# What does this nuclease surface ask of a nanobody?

Our target is a putative bacterial pre-16S rRNA nuclease, possibly shown here as just one domain. The binder is a nanobody, numbered sequentially along its chain.

Target sequence: MRILGLDLGSKTIGVAVSDPLGFTAQGLTTVRRTNKEKDIAEIKKFCDEYDAKVIVIGLPKNMNGTIGPSGEIAMAFGKVIEEELNVEVKFWDERLTTVAAHKAMLEADLSRNKRKKIVDKVASTYILQGYLDMISRK

Starting binder sequence: QVQLVESGGGLVQPGGRLRLSCAASGFTFSDFFMQWYRQSPGTERELVAAINRRNGSADYGDSVKGRFTISRDNAKTTVYLEMNSLKPEDTATYYCSAGLFGLRYWGRGTQVTVSS

Now the site. On the target, a loop carries D19, P20, L21, F23 and T24, and leads into a strand, A25 to G27. Beside them runs a helix with T125, Y126, Q129, D133, S136 and R137. So we have a greasy aromatic, a strand edge, and a helix with both charges. What might a binder offer each?

Every structure and outcome here is computed by a prediction model; no experiment has tested any of it.

## D59G with F101R

D59 sits in the binder's CDR2 and F101 in its CDR3. The starting design has no reliably predicted placement, so we can't say what either touches. Does swapping in D59G and F101R leave binding unchanged?

Prediction: No, binding goes down. The variant has no trustworthy placement either, so the contacts can't explain the drop. One swap removes a negative charge and the other trades an aromatic ring for a positive charge, and we can't separate them. The starting design remains the working design.

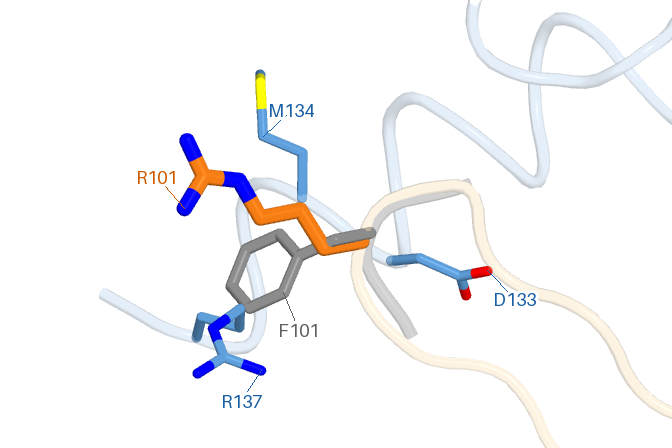
Close-up of F101R, with the old binder laid onto the new pose: old side chain gray, new one orange, target residues D133, M134 and R137 blue. Throughout, dashed lines are the polar contacts of just the one model drawn; some don't hold up in repeat predictions, and the text doesn't count them.

## F101R with R104Q

Both positions are in CDR3, and again the old contacts are unresolved. R104Q gives up a positive charge while F101R adds one. So if I introduce F101R and R104Q, does binding go down?

Prediction: Yes, it drops. Neither new residue has a dependable placement, so no contact accounts for the result, and the blame can't be divided. The working design stays as it was.

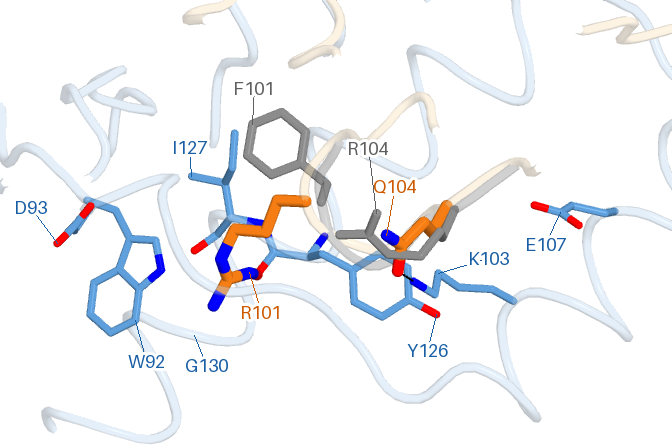
Close-up of F101R and R104Q, with the old binder laid onto the new pose, near target residues E107, Y126 and G130.

## A58T with F101R

A58, in CDR2, is a small residue; threonine is slightly larger and polar. F101R comes along too, and the old contacts of both are still unknown. Does this pair disrupt the binder's association with the target?

Prediction: Yes, association is disrupted. The new contacts are as unclear as the old. F101R has now appeared in three losing pairs, which raises suspicion, but it has never been tried alone. The working design is still the starting one.

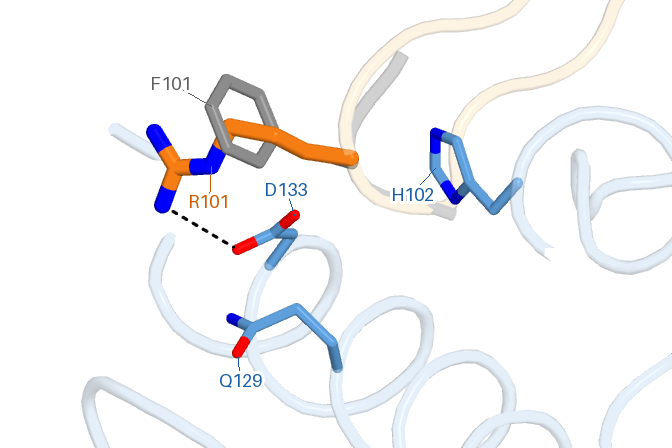
Close-up of F101R, with the old binder laid onto the new pose, near target residues H102, Q129 and D133.

## F33N with S57Y

F33 is in CDR1 and S57 in CDR2, neither with a known contact. One swap turns an aromatic into a polar amide; the other turns a small polar residue into an aromatic. Would you expect F33N and S57Y to loosen this binder's hold on the target?

Prediction: No, it tightens it. A credible placement now appears. N33 hydrogen-bonds to the backbone of the target's F23 and to T24, while Y57 lies against F23 and K138. A plausible inference is that the amide suits the polar groups and the ring suits F23, though the two swaps share the credit. Both are carried forward in the new working design.

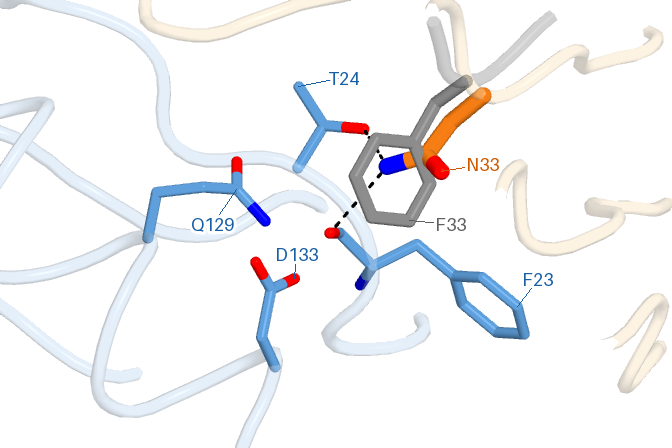
Close-up of F33N, near target residues F23, T24, Q129 and D133.

## G102Q

G102, in CDR3, pairs backbone to backbone with A25 on the target's strand. Glutamine would add a long polar side chain there. Does G102Q leave binding unchanged?

Prediction: No, binding goes down. Q102 has no reliable placement, so the pairing with A25 can no longer be counted on. Perhaps the added bulk crowds a spot where glycine lets the two backbones meet. The swap is dropped.

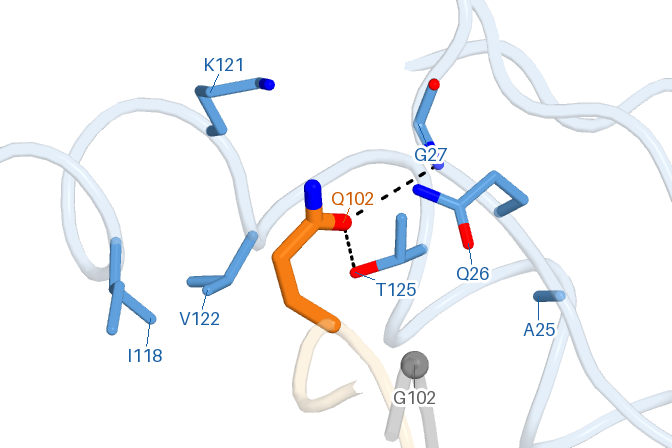
Close-up of G102Q, near target residues A25, Q26, V122 and T125.

## L100I

L100, also in CDR3, only grazes the target's T24. Isoleucine is equally greasy and the same size, but branches differently. So if I introduce L100I, does binding go down?

Prediction: No, it goes up. I100 now rests against Q129 on the helix, and the binder's F101 gains contact with the target's A101. There is a blemish: binder D31 comes close to target E107, two negative charges. With size and greasiness matched, the side chain's shape probably makes the difference. I100 joins the working design.

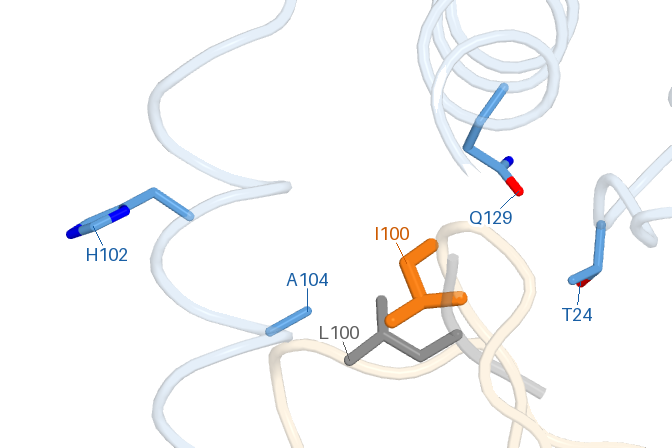
Close-up of L100I, near target residues T24, H102, A104 and Q129.

## T28R with R53L

T28, in CDR1, hydrogen-bonds to the target's E107. R53, in CDR2, forms a salt bridge with D133. One swap adds a positive charge and the other removes one. Does the pair disrupt the binder's association with the target?

Prediction: Yes, association is disrupted, and severely. Neither new residue is placed with any certainty. Leucine can't answer D133's negative charge, which may be part of the cost, but T28R changed too and its share is unknown. The working design keeps T28 and R53.

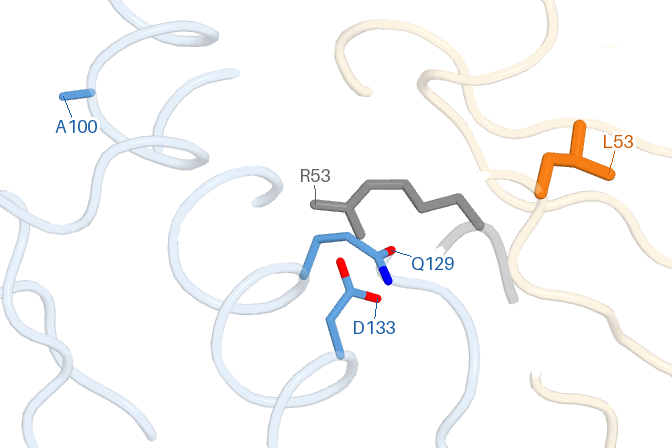
Close-up of R53L, near target residues A100, Q129 and D133.

## Y57D with A58I

Both are CDR2 positions. Y57 lies against F23 and K138, while its neighbor A58 makes only slight contact with F23. Would you expect Y57D and A58I to loosen this binder's hold on the target?

Prediction: Yes, it loosens, by a wide margin. The predicted placement is lost for both residues. Aspartate has no ring to offer F23, a likely part of the problem, but the bulkier I58 might also contribute. Neither swap is kept.

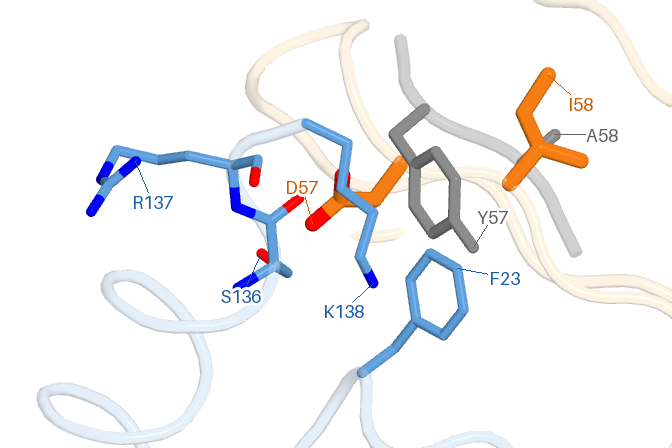
Close-up of Y57D and A58I, with the variant laid onto the earlier design's pose, near target residues F23, S136, R137 and K138.

## R54I with D59G

R54, in CDR2, forms a salt bridge with D133, and D59 sits against F23. The first swap gives up a charge pair for a greasy side chain; the second removes a side chain altogether. Does this pair leave binding unchanged?

Prediction: No, binding goes up. I54 lies along D133 and R137, while G59 keeps only light contact with L21 and F23. Why might losing a salt bridge be affordable? R53 can still answer D133, and a neutral residue avoids setting a positive charge near R137. That is an inference, and D59G may have helped. Both swaps enter the working design.

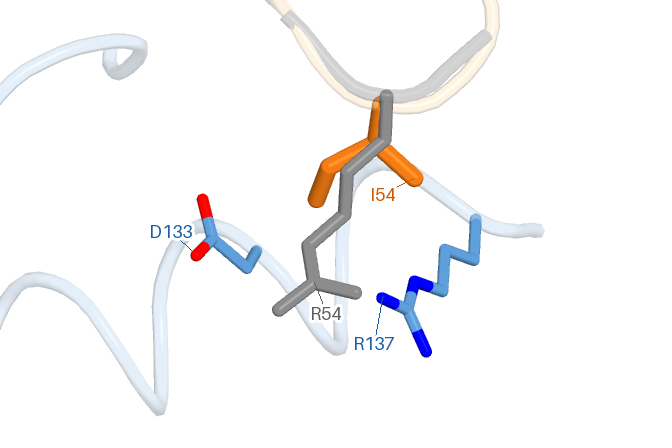
Close-up of R54I, near target residues D133 and R137.

## A58T

Here is A58T without a partner. A58 makes only slight contact with F23. So if I introduce A58T, does binding go down?

Prediction: No, it holds steady. T58 touches F23 as lightly as alanine did, which fits a position with little at stake for so small a change. With nothing gained, the working design keeps A58.

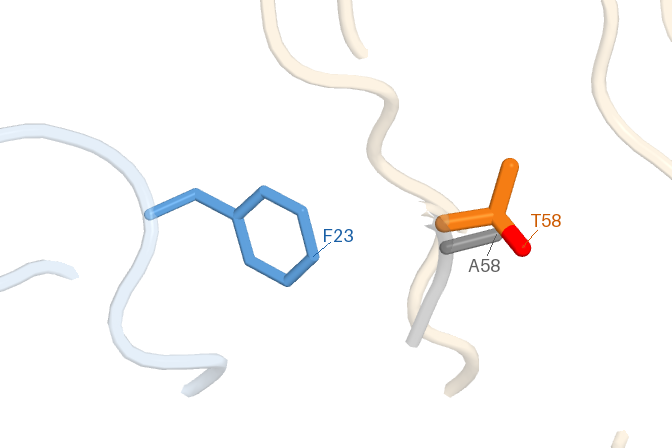
Close-up of A58T, near target residue F23.

## Y57S with I100L

Y57 now rests against F23, and I100 against Q129. Serine would remove the ring, and leucine would restore the residue that began at 100. Does the pair disrupt the binder's association with the target?

Prediction: Yes, association is disrupted. S57 merely grazes F23, and L100 is back to a faint touch on T24. Both contacts shrink, so both swaps may contribute; the step can't apportion the loss. The working design is unchanged.

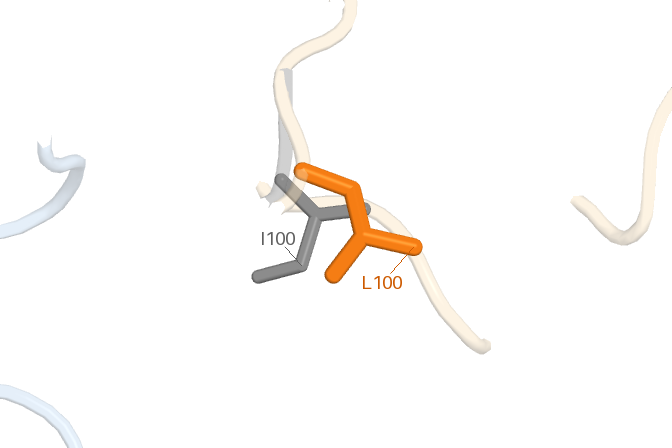
Close-up of I100L, with the old binder laid onto the new pose; no target residue is close enough to be drawn.

## R53T with I54V

R53 holds its salt bridge with D133, and I54 lies along D133 and R137. Threonine is uncharged; valine is greasy like isoleucine but a little smaller. Would you expect R53T and I54V to loosen this binder's hold on the target?

Prediction: Yes, it loosens, and greatly. Neither residue keeps a dependable placement. Losing the charge opposite D133 is the more drastic chemical change, so it is the likelier culprit, though I54V is not cleared. Both are set aside.

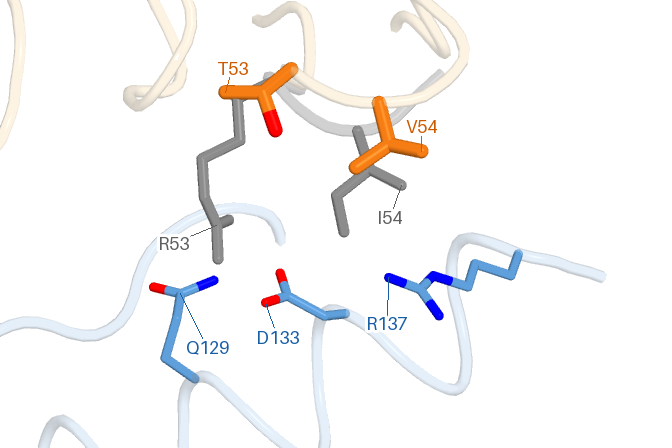
Close-up of I54V and R53T, with the variant laid onto the earlier design's pose, near target residues Q129, D133 and R137.

## A50W with I54Q

A50, in CDR2, fits against F23, and I54 against D133 and R137. Tryptophan is far larger than alanine; glutamine is polar where isoleucine is greasy. Does the pair leave binding unchanged?

Prediction: No, binding goes down, and steeply. The model finds no sure placement for W50 or Q54. A big ring may simply not fit where alanine did, but this step alone can't rule out I54Q as the cause. The working design stands.

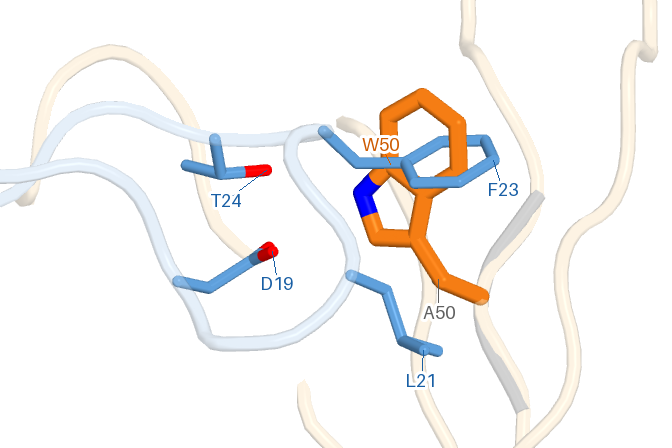
Close-up of A50W, with the variant laid onto the earlier design's pose, near target residues D19, L21, F23 and T24.

## G99S with G102V

Two CDR3 glycines change. G99 has a slight contact with T24, and G102 has its backbone pairing with A25. So if I introduce G99S and G102V, does binding go down?

Prediction: Yes, it drops a long way. S99 still just touches T24. V102 now sits against V122, but the pairing with A25 is gone, and so is I100's contact with Q129. The new greasy contact apparently doesn't repay those losses. G99S can't be fully excused, and neither swap is kept.

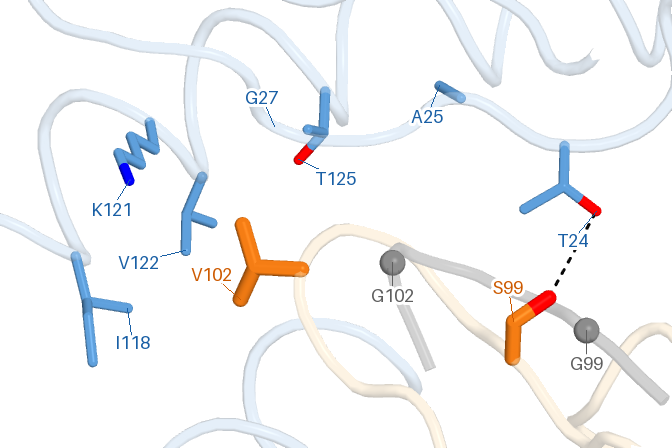
Close-up of G102V and G99S, near target residues T24, A25, V122 and T125.

## A50Y

Now position 50 changes by itself. A50 fits against F23, and tyrosine would bring a ring to meet a ring. Does A50Y disrupt the binder's association with the target?

Prediction: Yes, association is disrupted, severely. Y50 has no reliable placement. Being aromatic near F23 is evidently not enough; the likely trouble is size, where only a small side chain fits. The working design retains A50.

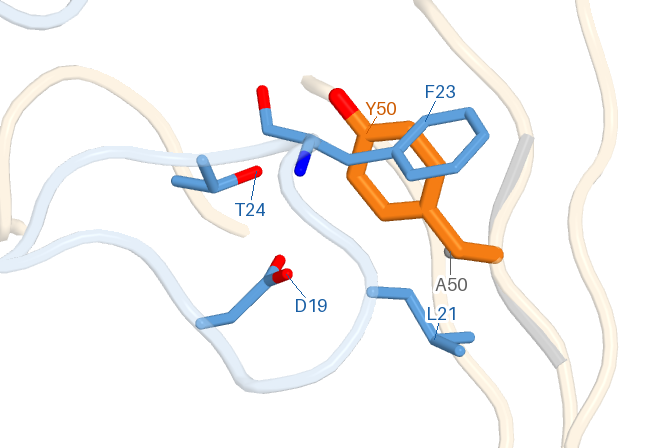
Close-up of A50Y, with the variant laid onto the earlier design's pose, near target residues D19, L21, F23 and T24.

## I54R with Y57T

I54 lies along D133 and R137, and Y57 against F23. One swap restores the arginine that began at 54; the other replaces a ring with a small polar side chain. Would you expect I54R and Y57T to loosen this binder's hold on the target?

Prediction: Yes, it loosens. R54 regains a salt bridge with D133 but sits close to R137, positive beside positive, while T57 scarcely reaches F23. Either change could weaken the fit, and the step doesn't separate them. Both are left out.

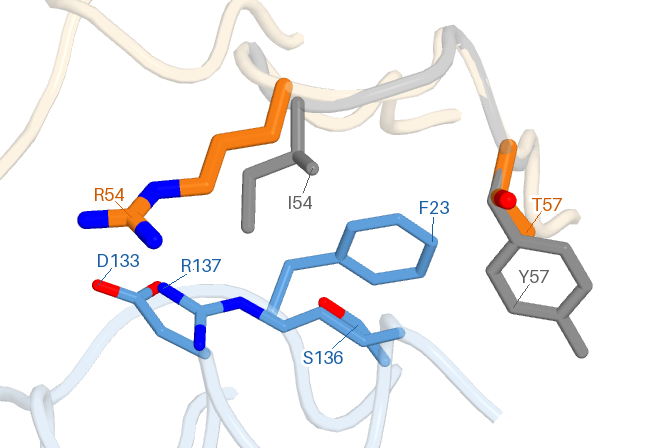
Close-up of I54R and Y57T, with the old binder laid onto the new pose, near target residues F23, D133, S136 and R137.

## The overall best

The best design carries F33N, S57Y, L100I, R54I and D59G. It is predicted to be far better than the start, with a confidently modelled interface.

Final binder sequence: QVQLVESGGGLVQPGGRLRLSCAASGFTFSDFNMQWYRQSPGTERELVAAINRINGYAGYGDSVKGRFTISRDNAKTTVYLEMNSLKPEDTATYYCSAGIFGLRYWGRGTQVTVSS

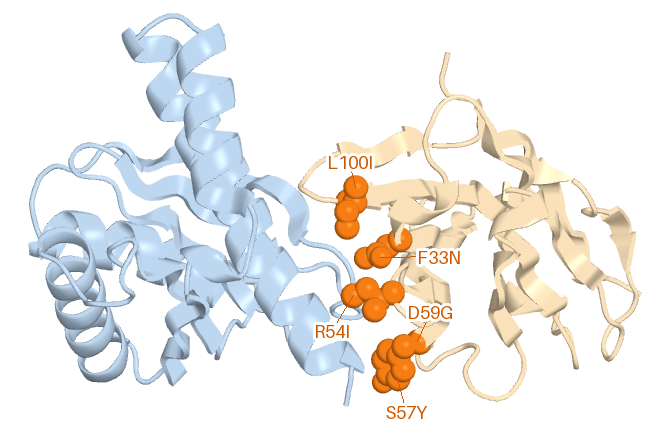
The whole final complex, target pale blue and binder pale orange, with the side chains that differ from the start as orange spheres.

## What this target wants from a binder

Start with F23, the center of the loop. The predictions favor an aromatic at 57 and a small residue at 50. Each swap away from Y57 had a partner, so that lesson is probable; A50Y failed alone, so the warning against bulk at 50 is firmer. N33 suits the polar groups of F23's backbone and T24, though it arrived together with Y57.

On the helix, the predictions favor a positive charge at 53 to meet D133. Both variants without it fared far worse, each with a second swap. At 54, a greasy isoleucine beside D133 and R137 looks better than arginine, again with partners involved. At 100, isoleucine against Q129 beats leucine, and that swap was tested by itself.

At the strand edge, keep G102: glutamine alone hurt, and valine in a pair cost the pairing with A25. F101, which also meets the helix, is best kept aromatic; arginine there lost every time, though never alone and always before a placement was clear. Position 58 tolerates threonine.

Q35, L47 and N52 also touch the target in the final model, through T24, through D19, P20 and L21, and through F23 and S136. They were never varied, so how much they matter remains an open question.